# A helical minibinder on an actinomycete N-acetyltransferase

The surface this binder covers on its target, an N-acetyltransferase from Actinomycetes, spans a helical stretch, a neighboring set of strands and a proline-containing loop. The binder has 88 residues and initially lays its second helix across this surface, with its third helix touching one side. All structures and binding effects described here are computed, and none has been measured.

Target sequence: MADVRTAGPADVTAIVRFGEAHIRPHYTPLIGAAAADAQVRDWWNEAHLAAAVAAGRVVVAEDDGGLVGVGQRGHDGTDPVVYKLYVHPERRGRGLGPRLLDALIGQLPAGATRLCIEHFAANERAGAFYEREGFTVDRIEPSPTGDPRLAVVWRARPLTSS

Starting binder sequence: MRRLGRRTRRIFRSLRELYRKLGPLFSEALAASYVMIWRKLLRTVREGGDLEEREVRRRAIAHIERYVLPELSPKDQEVVERIIEIIQ

Predicted starting complex, target first:
Amino acid sequence: MADVRTAGPADVTAIVRFGEAHIRPHYTPLIGAAAADAQVRDWWNEAHLAAAVAAGRVVVAEDDGGLVGVGQRGHDGTDPVVYKLYVHPERRGRGLGPRLLDALIGQLPAGATRLCIEHFAANERAGAFYEREGFTVDRIEPSPTGDPRLAVVWRARPLTSS
Amino acid sequence: MRRLGRRTRRIFRSLRELYRKLGPLFSEALAASYVMIWRKLLRTVREGGDLEEREVRRRAIAHIERYVLPELSPKDQEVVERIIEIIQ
């Protein structure tokens, strides 16, 4: 039912609202209210999302009820990185995560040999998902404050063609 | 692992010192501000951007004023504002 596609400028408002509705409650129990608020304010604001959409780095999943998933990529040097991969809570477990991931991979320039991701250590659901999708731990970055919930796990997966 | 040049490392040390001077007023909002600014700067470097120390300091102070000060008591706000004035 859901359609997965590259986001356009007309999607930015819906993506902002998705972040306000779903990302703060997702992170509050994992990293605390202040850090969850900061995630939304710094990474789900209109200016940031409009720039990412204009750069062609955002994918969305949409069904008859509206926007149900968001993916966003960037890079670390020459390595592509998935920075966002989120599915509406009531639409999880239906294969949308892998479809959003595949859509982000489809946007990559030719020649990319691996894909990286980062997630907070406290986000165990994300960790489990990426392990199932073939990502192995590359490194762990401590939080600058030492808070273990805010440590970031970096994972990588080879990108190969048949 | 990502290697940082000497200039970039100095900028991150300067950021740490700014937040350390505010540390006696410990709050979750201040800690979140530090982590988020630190992560945004890392993202800039990873995507090939350059950091400028004065701009980094200005962004951190603006972030504190916008997102940390409103979470503090009026007494603590006055202390933070004094510290910011001194270090600007």

Each candidate is built on the parent sequence, meaning the best design so far, and is compared with it. Changes always refer to binder residues.

## Along the second helix

The first candidate is A32W, in the second helix, where the alanine rests against target A34. What A32W does in the prediction is reduce binding drastically. No reliable bound arrangement emerges, so new contacts cannot be assigned. An alanine this close to a target helix probably leaves too little room for an indole ring.

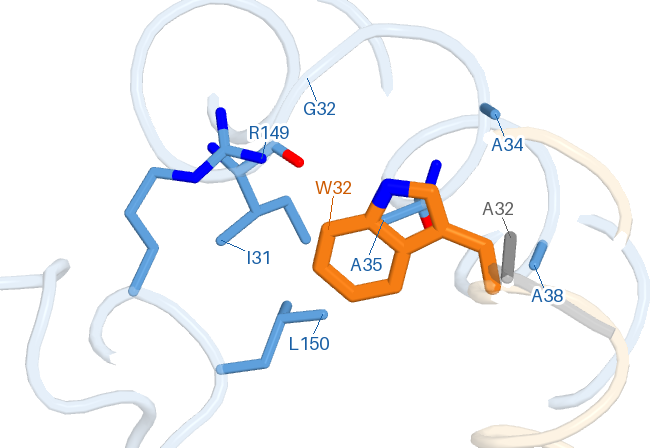
A32W laid onto the parent's pose near target A34, A35, A38 and L150, with the old side chain in gray, the new one in orange and target residues in blue. Each close-up shows one of several predicted models, with close polar atoms joined by dashes; the discussion ignores those that don't recur across predictions.

E28L, one turn earlier, replaces a glutamate that only grazes target A34. The predicted consequence for complex formation is a heavy loss. The model again fails to place the binder with confidence. So slight a contact does not explain this, though a largely exposed position may be a poor home for a hydrophobic side chain.

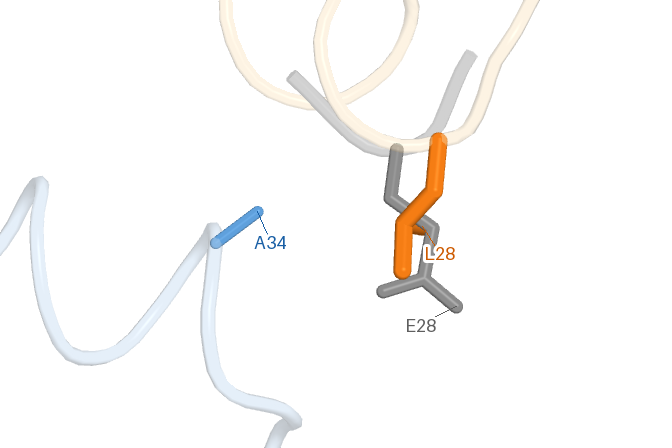
E28L laid onto the parent's pose beside target A34.

R46Q lies toward the other end of the helix. The arginine packs against target D76 and W154, forms a salt bridge with E141 and sits near the like-charged R139, while its backbone hydrogen-bonds to that of G77. The modelled interaction with the target suffers badly, and the binder's placement becomes uncertain. Glutamine cannot form the salt bridge, which may matter in this parent, but the result does not establish that arginine is required.

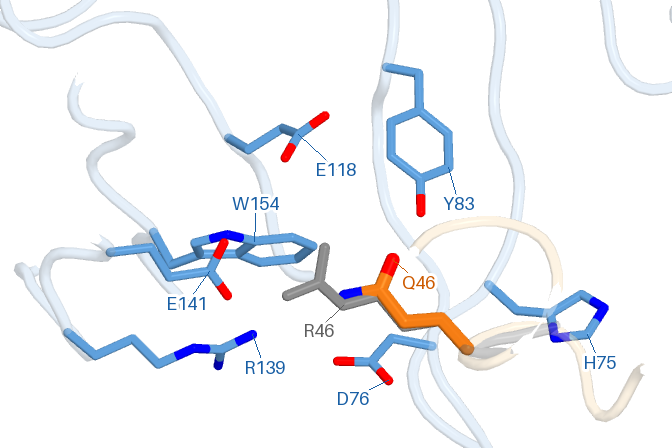
R46Q laid onto the parent's pose among target D76, R139, E141 and W154.

W38L/R39V changes the middle of the helix, where binder W38 lies against target P144 and binder R39 against target V152. The prediction is a steep regression from the parent sequence, with no dependable docking. Both replacements shorten the reach toward the target, and valine is also a weaker helix former, but their effects cannot be separated.

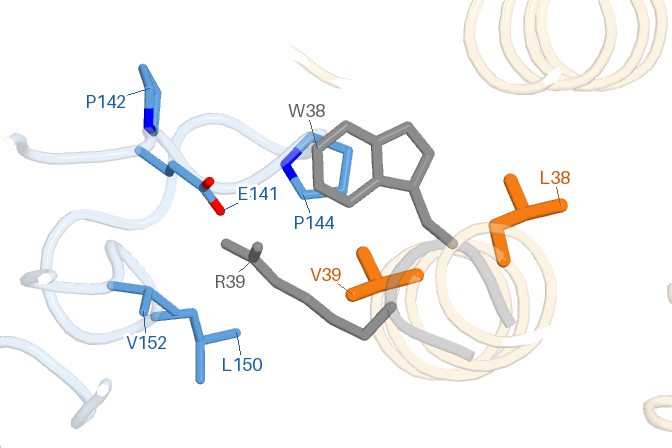
W38L/R39V laid onto the parent's pose near target E141, P144, L150 and V152.

M36L replaces a methionine nestled among target A38, Q39, D42 and W43. This variant is predicted to be a worse binder than the parent sequence. Leucine only brushes A38, and binder K40 loses its hydrogen bond to the backbone of target D42. The site seems to suit methionine's long, flexible chain better than a shorter, branched one.

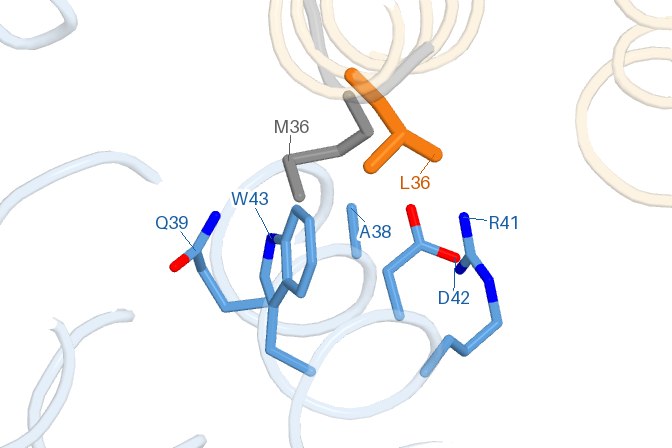
M36L with target A38, Q39, D42 and W43.

In R39K/E47V, the arginine being replaced rests on target V152. The glutamate forms a salt bridge with target R57, packs against H75 and hydrogen-bonds to its backbone. The pair sharply reduces predicted binding, and no convincing complex results. Valine can make neither of the glutamate's polar bonds, making it a plausible culprit, although the lysine could also contribute.

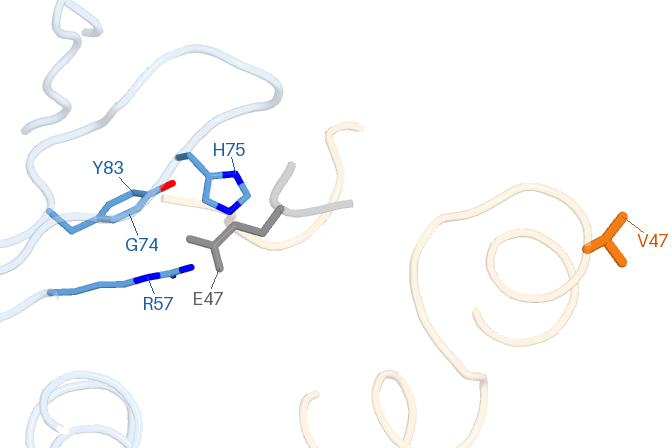
E47V laid onto the parent's pose near target R57, G74, H75 and Y83.

## The rim near target A34 and the central face

The parent sequence is still the starting design when A29K replaces an alanine that makes only glancing contact with target A34. The computed consequence for complex formation is a large gain, and A29K is carried forward.

The lysine itself still just grazes A34. Elsewhere, binder Y19 now packs against target T145, binder S33 hydrogen-bonds to target R41 and binder H63 packs against target D42, while binder R46 loses touch with target W154. The benefit appears indirect, perhaps a better seating of the whole binder.

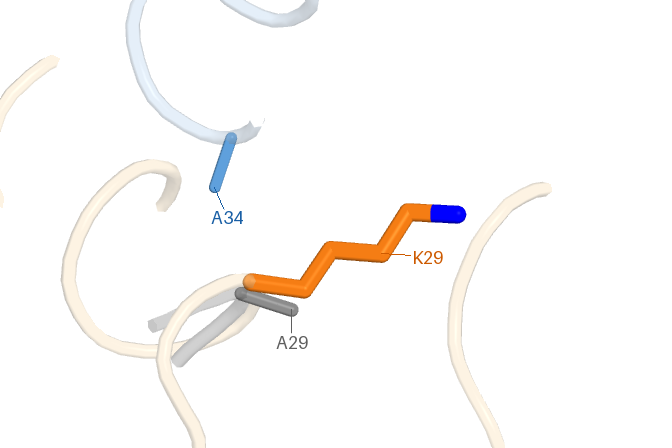
A29K beside target A34.

E28K/R46A changes the glutamate at the edge of target A34 and the arginine that packs against target D76 and pairs with E141. The predicted interaction is essentially unaffected, and the parent sequence stays.

Lysine keeps the marginal contact, and alanine preserves both the D76 packing and the backbone bond to target G77. Binder R39 takes over the salt bridge with target E141, and binder K40 packs against target D42. This handover may explain why the arginine is dispensable here although R46Q fares so poorly, but the parent and the accompanying change also differ.

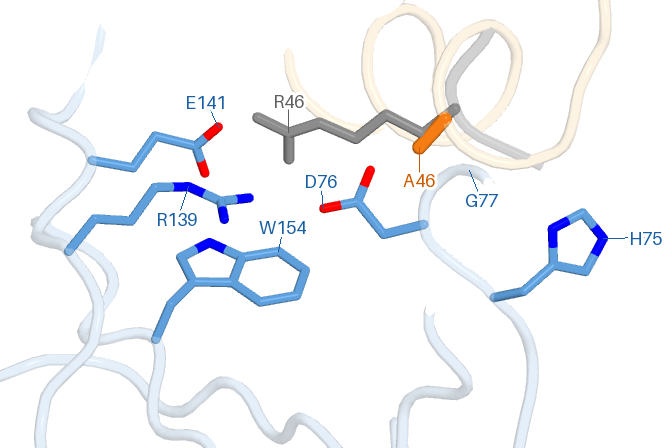
R46A with target D76, G77, R139, E141 and W154.

R43Y/E71H alters two residues that form salt bridges in the current parent. Binder R43 pairs with target E118 and lies against target W43 and Y83, while binder E71, in the third helix, pairs with and packs against target R41. The modelled result is no real change from the parent sequence, which is retained.

Both salt bridges disappear, but tyrosine packs against target W43, H48 and Y83, and histidine stays against R41. Binder R46 gains contact with target Y83 and W154 while losing its G77 bond, and binder S33 loses its bond to target R41. Added aromatic packing may offset the lost polar contacts.

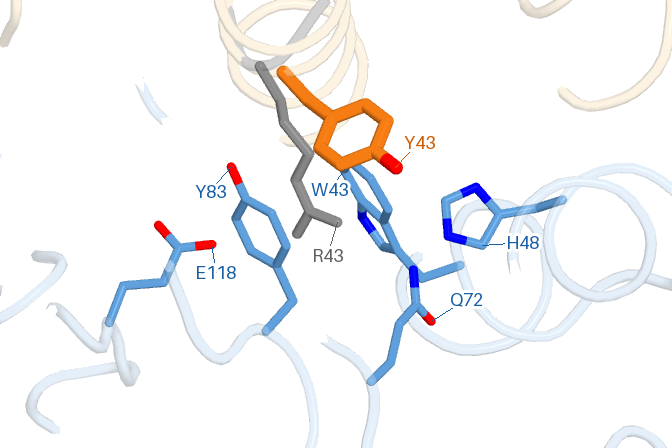
R43Y with target W43, H48, Y83 and E118.

K29E/R66Q reverses the charge next to target A34 and replaces a third-helix arginine that skims target A47. The variant is predicted to bind about as well as the parent sequence and is not adopted. Glutamate still grazes A34, glutamine makes no lasting contact, and binder M1 comes to rest on target R139. The benefit of A29K therefore seems not to depend on positive charge, and a long polar side chain may be enough.

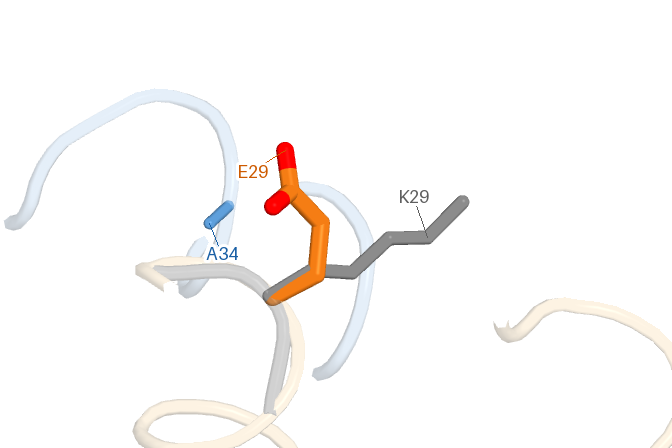
K29E beside target A34.

E28M/R43E again changes the glutamate near target A34, together with the arginine that engages target W43, Y83 and E118. What this pair does is cut predicted binding severely. The binder shifts, and neither new residue holds a contact. Binder M36 leaves target Q39, and the hydrogen bonds from binder K40 to target D42 and from binder R46 to target G77 are lost.

Glutamate at 43 would plausibly be repelled by target E118, and it lacks the broad packing surface of arginine or tyrosine. However, methionine at 28 echoes the unfavorable E28L, so either change could be responsible.

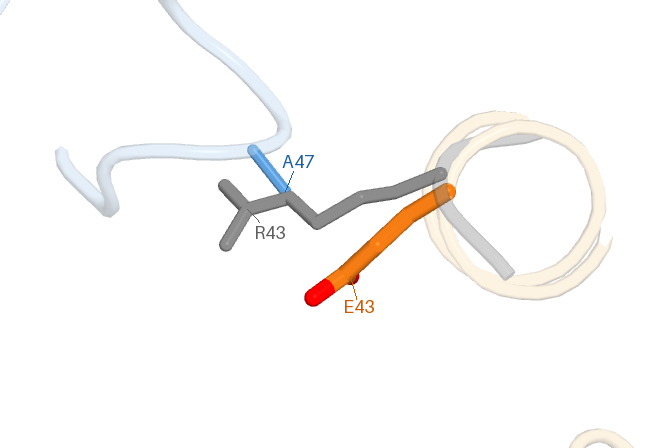
R43E near target A47, with the old binder laid onto the new pose.

## The proline loop, the helical patch and the periphery

V35I enlarges a valine that sits against target P144, T145 and L150. No appreciable difference in complex formation is predicted, so valine stays. Isoleucine keeps P144 and T145 but loses L150, suggesting that the loop accepts either branched side chain without rewarding the extra carbon.

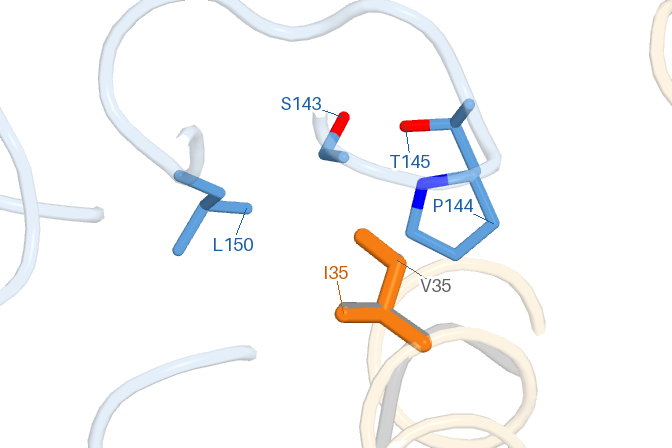
V35I with target P144, T145 and L150.

R3L changes a loop residue near the binder's N terminus that has no persistent contact with the target. The predicted interaction suffers greatly. Leucine does not engage the target either, yet the binder contacts that arrived with A29K, at Y19, S33 and H63, all go. Binder K40 and R46 gain packing against target D42 and W154, respectively. Nothing local explains the loss, which may reflect an effect on the binder's fold or seating.

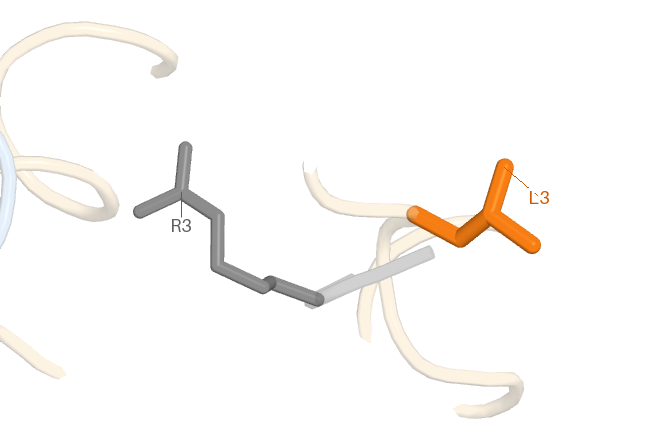
R3L with the old binder laid onto the new pose and no target residue close enough to draw.

K40Y/E71D replaces a lysine that packs against target W43 and hydrogen-bonds to target H48 and the backbone of D42. It also shortens the glutamate paired with target R41. The prediction is an improvement on the parent sequence, and both changes are carried forward.

Tyrosine gives up the hydrogen bonds but stays against W43, and aspartate keeps both the packing and the salt bridge with R41. Binder R39 gains a salt bridge and a backbone hydrogen bond with target E141, and binder R46 regains target W154. An aromatic ring may suit the tryptophan better than lysine does, though neither change is tested alone.

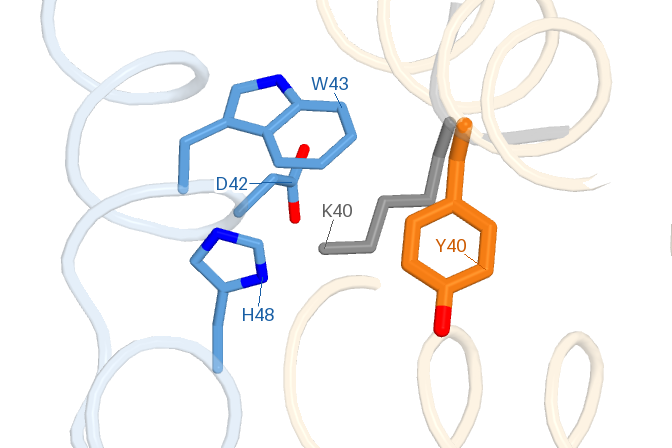
K40Y with target D42, W43 and H48.

K75E/R82E reverses two charges in the fourth helix, where neither residue has a stable contact with the target. The variant is expected to bind about as well as the parent sequence, which stays. Neither glutamate reaches the target, consistent with these positions lying outside the interface.

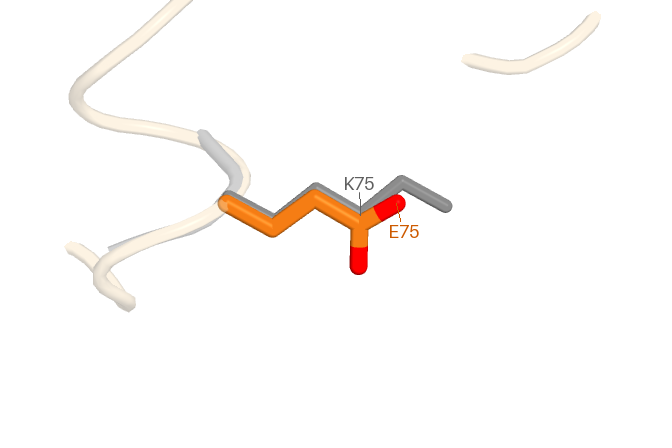
K75E, with no target residue close enough to draw.

## The complex as a whole

The best design overall is A29K/K40Y/E71D. It has a confidently modelled interface and is predicted to bind far better than the starting design.

Final binder sequence: MRRLGRRTRRIFRSLRELYRKLGPLFSEKLAASYVMIWRYLLRTVREGGDLEEREVRRRAIAHIERYVLPDLSPKDQEVVERIIEIIQ

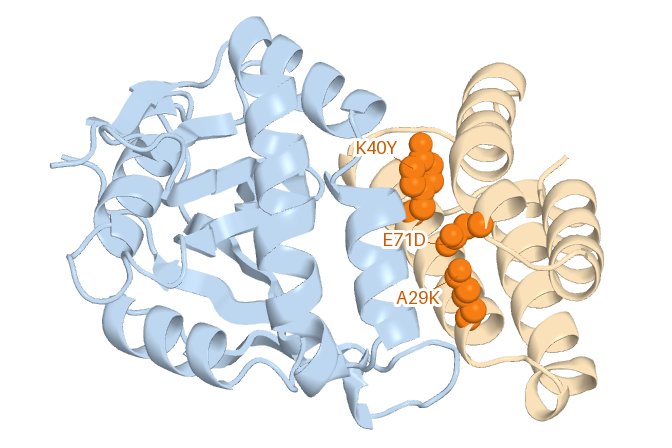
The final complex, with the target in pale blue, the binder in pale orange and side chains that differ from the start as orange spheres.

The predictions favor an interface carried by the binder's second helix. Against the target's helical stretch, they favor a small residue at 32, methionine at 36 and, in combination with D71, tyrosine at 40. Binder Y19, Y34, W38 and a branched hydrophobic residue at 35 cover the target's P144–T145 loop.

Toward the strands, the favored design has binder R39 pairing with target E141, binder E47 with target R57, and arginine at 43 against target W43, Y83 and E118. Tyrosine at 43 and alanine at 46 are each tolerated in one paired change. On the third helix, binder H63, Y67, V68 and D71 meet the target from R41 to A47.

At the rim, the predictions favor long polar residues at 28 and 29, apparently of either charge. They argue against bulk at 32, leucine at 36, glutamine at 46 in the starting context, and leucine at 28 or 3, despite how little those last two positions touch the target. On the weaker evidence of paired changes, they also discourage an acid at 43, shortening 38 and 39, and removing the carboxylate at 47.